The binder covers a surface built from strands, short helices and the N-terminus of its target, a DUF2442 domain-containing protein from Pseudomonadota.

Target sequence: MIKVLNVHHAGPWKLELEFSDHTHGLFDAAAYLANHQGPLLEALREAAYFDRVFIDAGALCWPNGLEISPARLRELVTVGVET

Starting minibinder, 94 residues: NKLKHFRKLQKKIEKEAAGATTISSLRALALKYKAILYAKIKKLKLSSDDETIVMINWRVTMHQAQVRIKKENGIKNGGDFIDVAPGFKPVELQ

The two are predicted to dock like this:
């Protein structure tokens, strides 16, 4: 069962995530927000509000109740380096 | 073994989510039951792994209802409050 273990800010609308399967990845939230719509997502377009992200039972959460599951995040993050 | 104490609650959550017809009402149900679940998790002192199972079940249940409601109402984009990877199913509670 995959969980997000740690979240670190990695720049504007970018989060570095560590997963329970030892994967590390960069979540590009700017790209996520460009491709999704909803009243809870609008708050995240403010950088100060986006920065209030926290982990809840392995998912990324924001105070307004928006959640992104760990399995979804693992699909969305960029892992590895182009050579 | 503590997960068995969540069987009835999870079935109630599933029934009420299946009856929801708007994203707004589903979100209200989700927030209500999230609070109830965390109170019970704390009371029963579930391990981190058991808590994750309980909350995954809630999360998948709400996401499945969210998908259904969007389809029934012709909402192609927007309205989401929970984003879960496709194909996830609730874990059976022992």
């Amino acid at each position: 069962m995959i969980k997000v273990l740690n979240v670190h800010h990695a720049g504007p609308w970018k989060l570095e995530l560590e997963f329970s399967d030892h994967t590390h990845g960069l979540f590009d939230a700017a790209a996520y927000l460009a491709n999704h719509q909803g009243p809870l997502l609008e708050a995240l377009r403010e950088a100060a509000y986006f920065d209030r992200v926290f982990i809840d039972a392995g998912a990324l959460c924001w105070p307004n109740g928006l959640e992104i599951s760990p399995a979804r995040l693992r699909e969305l993050v960029t892992v590895g380096v182009e050579t | 073994n503590k997960l068995k104490h969540f069987r009835k609650l999870q079935k109630k959550i599933e029934k009420e989510a299946a009856g929801a017809t708007t994203i707004s009402s589903l979100r209200a149900l989700a927030l209500k039951y999230k609070a109830i679940l965390y109170a019970k998790i704390k009371k029963l002192k579930l391990s981190s792994d058991d808590e994750t199972i309980v909350m995954i079940n809630w999360r998948v249940t709400m996401h499945q209802a969210q998908v259904r409601i969007k389809k029934e109402n012709g909402i192609k984009n927007g309205g989401d409050f929970i984003d879960v990877a496709p194909g996830f199913k609730p874990v059976e509670l022992q």

Binder helices 2 and 3 face the acidic target residues D56 and E67, with helix 2 also reaching target L40 and helix 3 covering target M1 and K3. The binder's C-terminal loop pairs with the target backbone at E67 and S69 and runs on past target A71 and R72. All structures and binding effects described here are predicted rather than measured. Substitutions always refer to the binder, and each design is built on and compared with the current lead, the best design up to that point.

## Design 1: Y38K

Y38K ranks better than the starting design. On helix 2, the tyrosine lies against target D56 and hydrogen-bonds to it, whereas lysine forms a salt bridge. A positive charge probably suits this acidic patch better than a neutral hydroxyl. This design becomes the current lead.

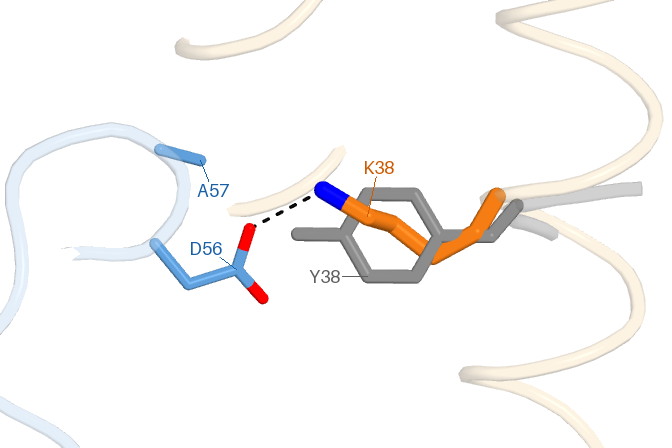
Y38K near target D56 and A57, with the old side chain in gray, the new one in orange and target residues in blue. The close-ups each come from a single predicted structure, whose polar contacts are dashed; a bond that most other predictions lack is treated as absent in the text.

## Design 2: K38Y+D83N

Predicted affinity falls sharply with K38Y+D83N, and the binder cannot be placed reliably. The reversion gives up the salt bridge to target D56, while D83N neutralizes a loop residue that hydrogen-bonds to target Y32 and pairs with the charge of target R72. Either loss could contribute. The current lead stands.

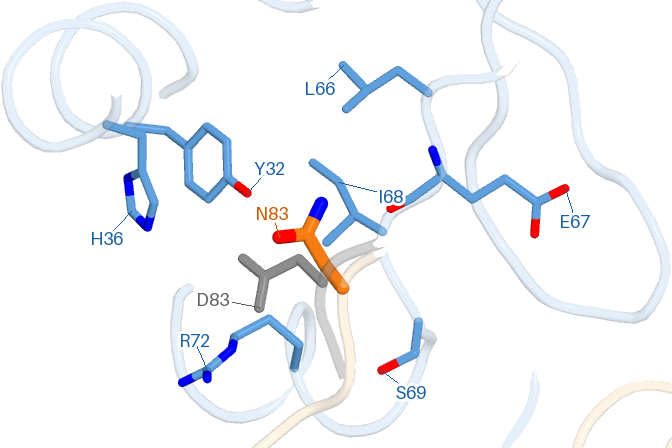
D83N, overlaid on the earlier design's pose, near target Y32, E67, S69 and R72.

## Design 3: A85W+P86D

A85W+P86D ranks far worse and is dropped. In the current lead's loop, A85 rests on target A71 and P86 grazes target R72 and E75. The variant has no dependable pose, so its contacts offer no explanation. A bulky tryptophan may not fit, or losing proline may loosen the loop.

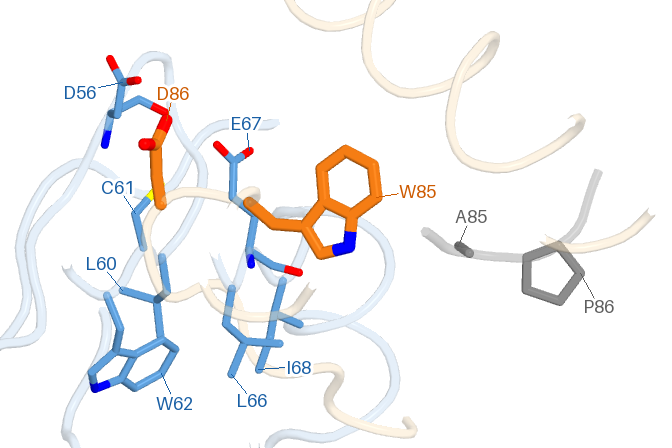
A85W+P86D, overlaid on the earlier design's pose, with target D56, C61, W62 and E67 among the residues drawn.

## Design 4: T52V+I56N

The calculation strongly favors T52V+I56N, and both helix 3 substitutions carry forward. V52 keeps threonine's contacts with target M1 and K3 and adds target A57, which binder R59 now meets too. Position 56 leaves target M1 and only brushes target P70, and binder V84 loses a backbone hydrogen bond to target R72. Replacing the hydroxyl at 52 with a methyl plausibly improves nonpolar packing, but neither substitution can be credited alone.

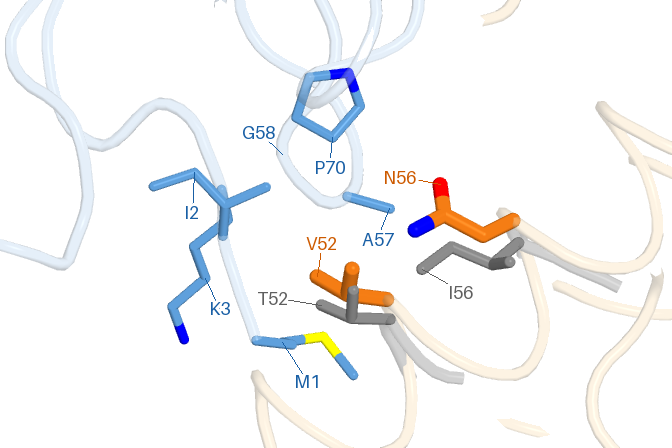
T52V+I56N beside target M1, K3, A57 and P70.

## Design 5: K34Q+D83Y

K34Q+D83Y is strongly disfavored by the calculation, which finds no reliable binding arrangement. Helix 2 residue K34 had formed salt bridges with target D56 and E67, and loop residue D83 with target R72. Both replacements are neutral, so the design probably suffers from losing charge pairing in separate parts of the interface. Neither is kept.

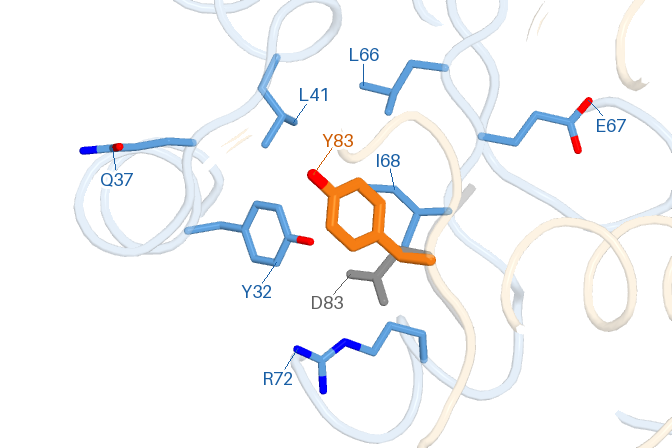
D83Y among target Y32, L41, L66 and R72.

## Design 6: D83Y

D83Y alone ranks worse and is not adopted. Backbone pairing with target E67 and S69 survives, but tyrosine merely leans on target Y32 and R72, where aspartate makes a hydrogen bond and a salt bridge. Packing seems a poor substitute for those polar bonds. The milder decline suggests that K34Q adds to the damage in design 5.

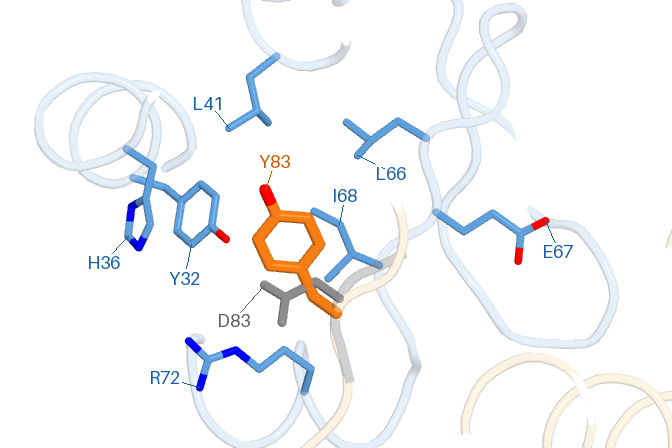
D83Y with target Y32, H36, E67 and R72.

## Design 7: K34R+F88L

Predicted affinity is essentially unchanged by K34R+F88L, so the current lead stays. Arginine preserves the salt bridges to target D56 and E67, suggesting that either basic side chain serves. In the loop, leucine gives up phenylalanine's contact with target A71, and binder R59 slips off target A57, with no evident net cost.

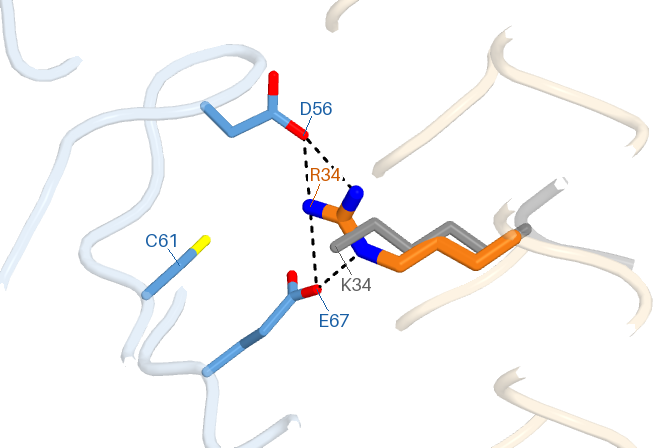
K34R facing target D56, C61 and E67.

## Design 8: R27M+D80A

R27M+D80A ranks about the same and is not carried forward. On helix 2, methionine retains arginine's contact with target L40 but loses its hydrogen bond to the backbone of target N64, which hints that this bond is dispensable. Loop position 80 only skims target L66 as either aspartate or alanine.

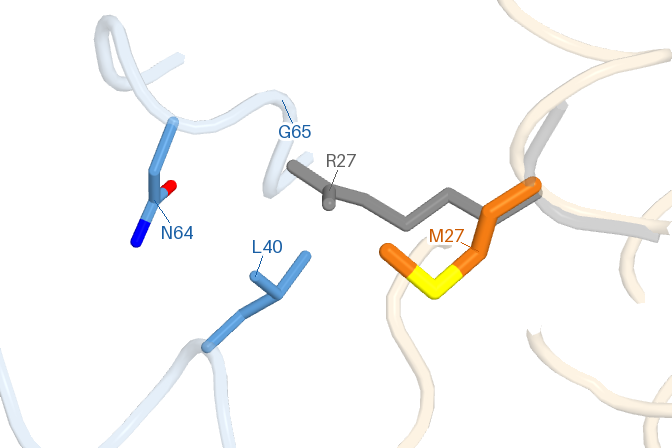
R27M next to target L40, N64 and G65.

## Design 9: I53Y+D83W

With I53Y+D83W, predicted affinity falls steeply, and the current lead holds. Helix 3 position 53 touches target M1 before and after. W83 keeps the backbone pairing and lies against target Y32, L41 and L66, but forfeits aspartate's polar bonds to target Y32 and R72. This resembles D83Y, although the added bulk at 53 may share the blame.

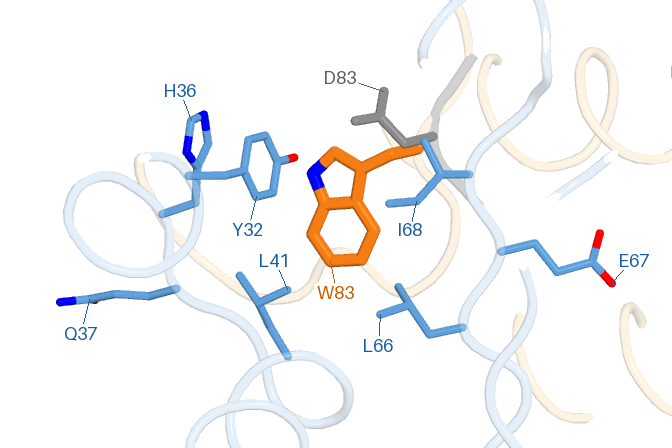
D83W surrounded by target Y32, H36, L41 and L66.

## Design 10: R27F+F88H

R27F+F88H ranks better and becomes the current lead. F27 stays on target L40 and trades the hydrogen bond to target N64 for contact with target G65. H88 makes only glancing contact with target A71, where phenylalanine had packed. An aromatic ring over a leucine and an exposed glycine is a plausible source of the gain, though the pair leaves that unproven.

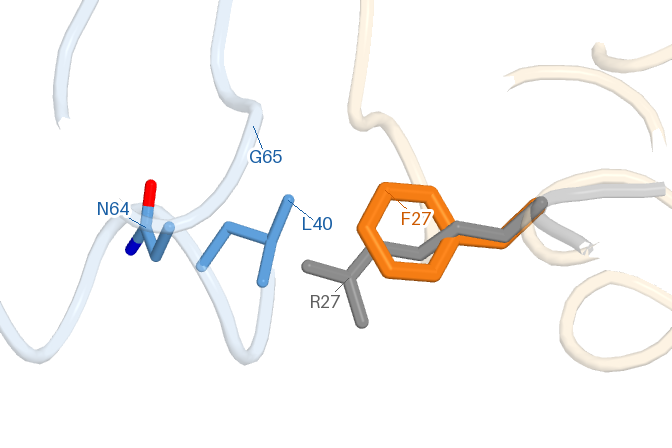
R27F alongside target L40, N64 and G65.

## Design 11: F27Y+P86D

The calculation disfavors F27Y+P86D, and neither substitution is kept. Y27 holds target L40 and restores the hydrogen bond to the target N64 backbone, but leaves target G65. D86 forms a salt bridge with target R72, where proline had grazed target E75. Binder V84 gains a backbone hydrogen bond to target R72 while losing target S69, and binder N77 loses target Q37. The new polar bonds apparently do not repay the lost packing or the loss of proline's rigidity.

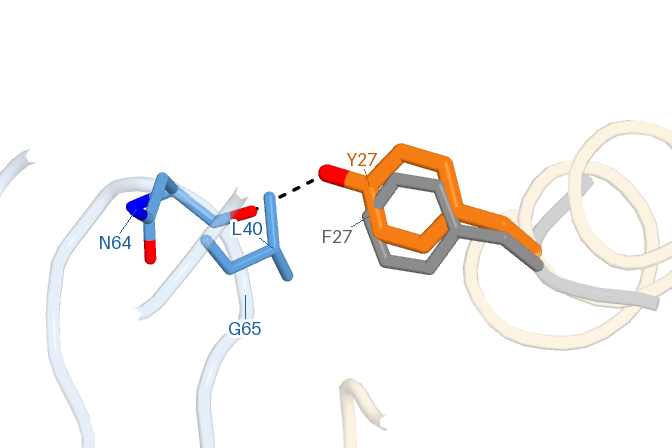
F27Y near target L40, N64 and G65.

## Design 12: T61V+N77D

T61V+N77D ranks level with the current lead, which stays in place. Helix 3 position 61 has no consistent target contact in either form. In the loop, N77 rests against target Q37 while D77 scarcely reaches it, so this contact probably contributes little.

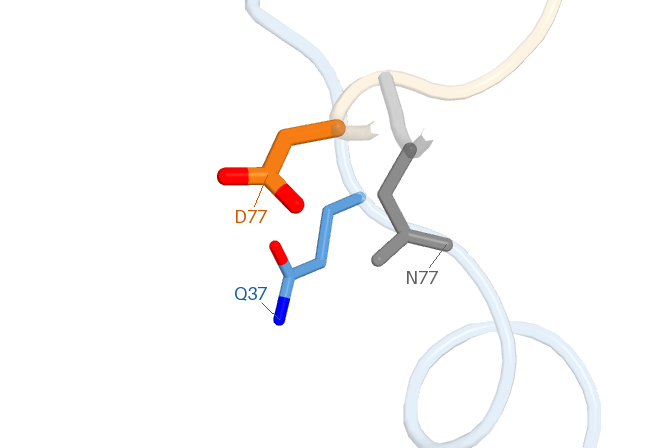
N77D beside target Q37.

## Design 13: D83N

Predicted affinity falls with D83N alone, so aspartate remains. Asparagine preserves the backbone pairing and the hydrogen bond to target Y32, but the salt bridge with target R72 becomes a hydrogen bond. Binder F27 also loses contact with target G65. Because asparagine and aspartate are so similar in shape, the result suggests that the negative charge itself matters.

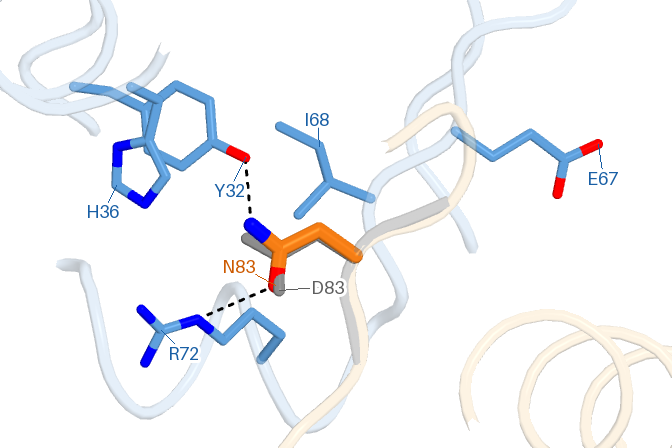
D83N with target Y32, E67, I68 and R72.

## Design 14: M55V+H88E

M55V+H88E is favored by the calculation and takes over as the current lead. On helix 3, valine keeps methionine's contact with target A57, and neighboring binder N56 now reaches target M1. Where histidine hardly met target A71, E88 lies against it and hydrogen-bonds to target S69. Glutamate may secure the end of the loop, but its effect is not separated from that of M55V.

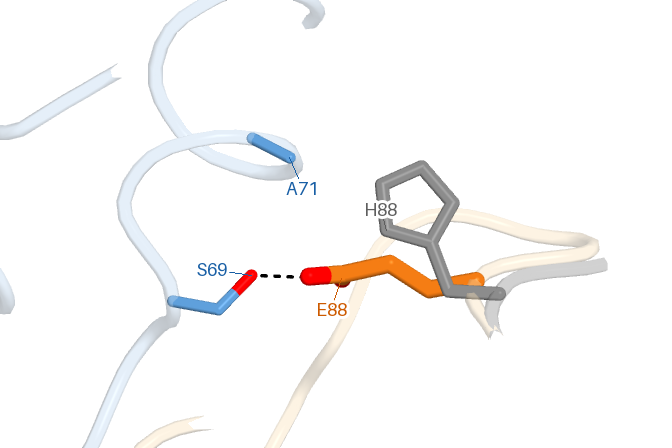
H88E next to target S69 and A71.

## Design 15: V52E

V52E ranks worse, so valine stays. Glutamate touches the same target residues, M1, K3 and A57, without forming a salt bridge to the lysine. Nearby, binder I53 loses target M1, and binder R59 loses its packing against target A57 and S69. A longer, charged side chain probably pays to shed water here and unsettles the rest of helix 3.

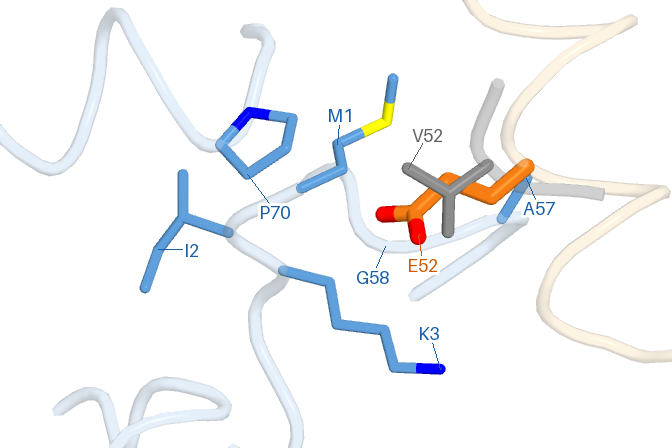
V52E among target M1, K3, A57 and G58.

## Design 16: I53Q+E88F

Predicted affinity falls with I53Q+E88F, and the pair is set aside. Q53 still meets target M1, and F88 still meets target A71 but cannot make glutamate's hydrogen bond to target S69. Binder N56 loses target M1 and binder R59 loses target S69, although binder D83 gains a backbone hydrogen bond to that serine. The result fits a preference for glutamate at 88, for a nonpolar residue at 53, or both.

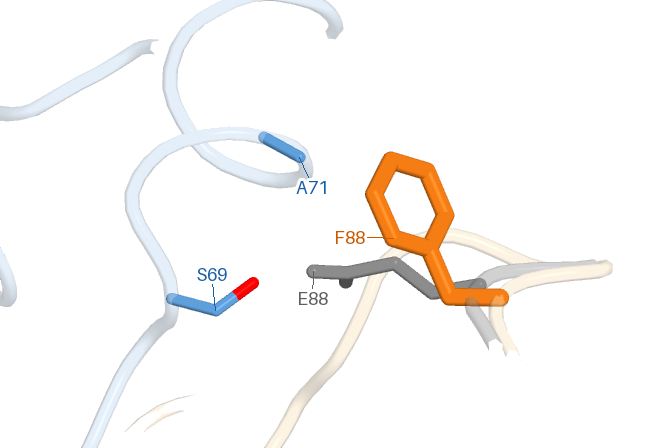
E88F beside target S69 and A71.

## Design 17: F81L+D83L

F81L+D83L is disfavored by the calculation, leaving the current lead intact. L81 reproduces phenylalanine's contact with target L40 and its backbone pairing with target E67. L83 also stays paired and rests on target Y32 and I68, but lacks aspartate's polar side-chain bonds. Binder R59 and V84 lose target S69, and binder N77 loses target Q37. The earlier results at 83 make D83L the likelier cause, without clearing F81L.

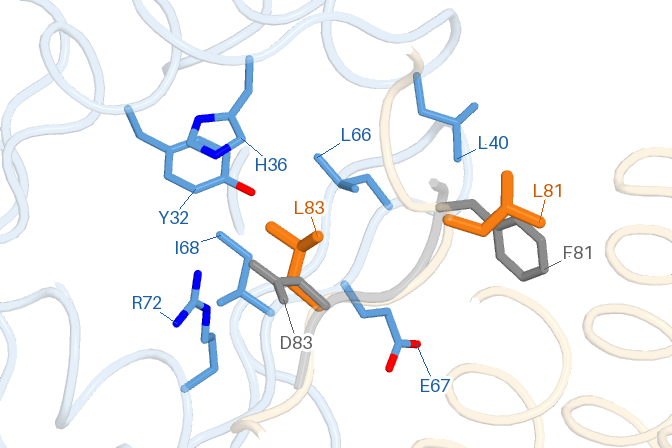
F81L+D83L near target Y32, L40, E67, I68 and R72.

## Design 18: F27H+E51W

F27H+E51W ranks far worse and is discarded. The smaller, more polar H27 keeps target L40 but loses target G65. On helix 3, E51 touches target A57 and sits close to the like charge of target D56. Tryptophan removes that repulsion yet only grazes target A57. These modest contact changes do not fully explain so large a decline, though tryptophan may be hard to accommodate.

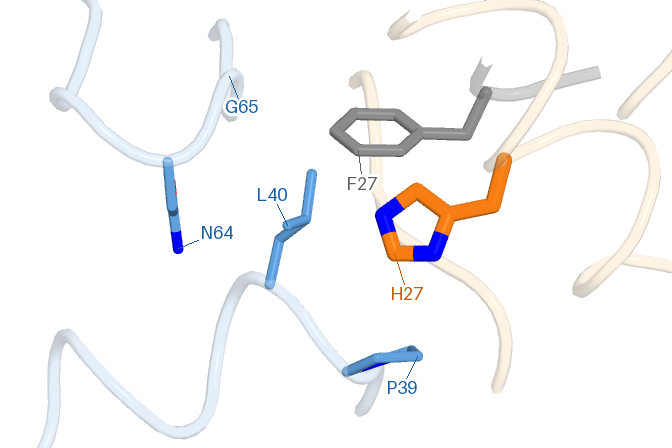
F27H with target P39, L40, N64 and G65.

## Design 19: T22S+G78L

T22S+G78L leaves predicted affinity about where it is, and neither loop substitution is adopted. Position 22 has no lasting target contact before or after. G78 brushes target Q37, G38 and P39, while L78 brushes only Q37. Binder G79 gains a backbone hydrogen bond with that glutamine, to no apparent net benefit.

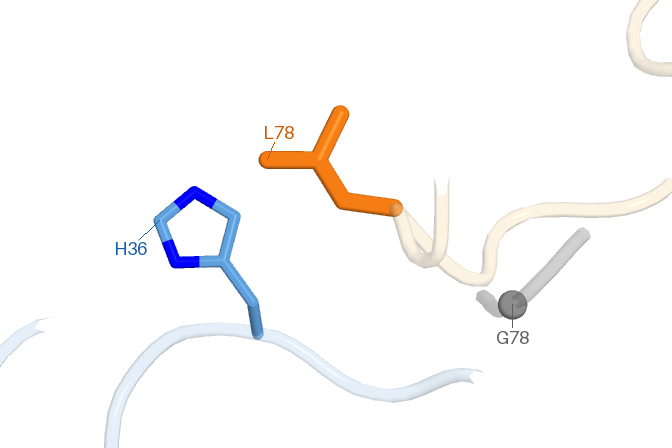
G78L near target H36, with the old binder overlaid on the new pose.

## What the predictions favor

Design 14 is the best overall. It differs from the start by R27F+Y38K+T52V+M55V+I56N+F88E, ranks far better than the start and has a confidently predicted interface.

Its sequence: NKLKHFRKLQKKIEKEAAGATTISSLFALALKYKAILKAKIKKLKLSSDDEVIVVNNWRVTMHQAQVRIKKENGIKNGGDFIDVAPGEKPVELQ

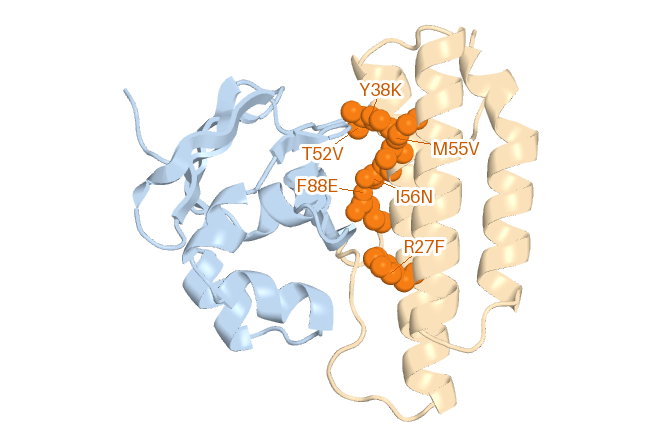
The whole final complex, with the target in pale blue, the binder in pale orange and side chains that differ from the start as orange spheres.

The clearest preference is for aspartate at binder position 83, in a loop whose backbone pairs with target E67 and S69 through positions 81 and 83. Its carboxylate engages target Y32 and R72. Every design replacing it ranks worse, even when the backbone pairing survives. Further along, the best design keeps a small A85 against target A71, retains P86 and uses E88 to reach target S69.

Opposite target D56 and E67, the predictions favor positive charge: lysine at 38 and lysine or arginine at 34. Binder W58 and R59 also engage this patch, and binder D49 pairs with target K3, but none of these is varied. Around target M1 and A57, the favored combination is compact and mostly nonpolar, with V52, I53 and V55 beside the polar N56. Over target L40 and G65, the best design carries phenylalanine at 27. Most of these packing preferences come from paired substitutions and are correspondingly less certain.

The predictions argue most directly against neutral replacements at 83 and glutamate at 52. Paired results also counsel against neutralizing 34, placing tryptophan at 51 or 85, replacing P86 with aspartate, or using tyrosine or histidine at 27. The substitutions tried at binder positions 22, 61, 77, 78 and 80 appear to make little difference.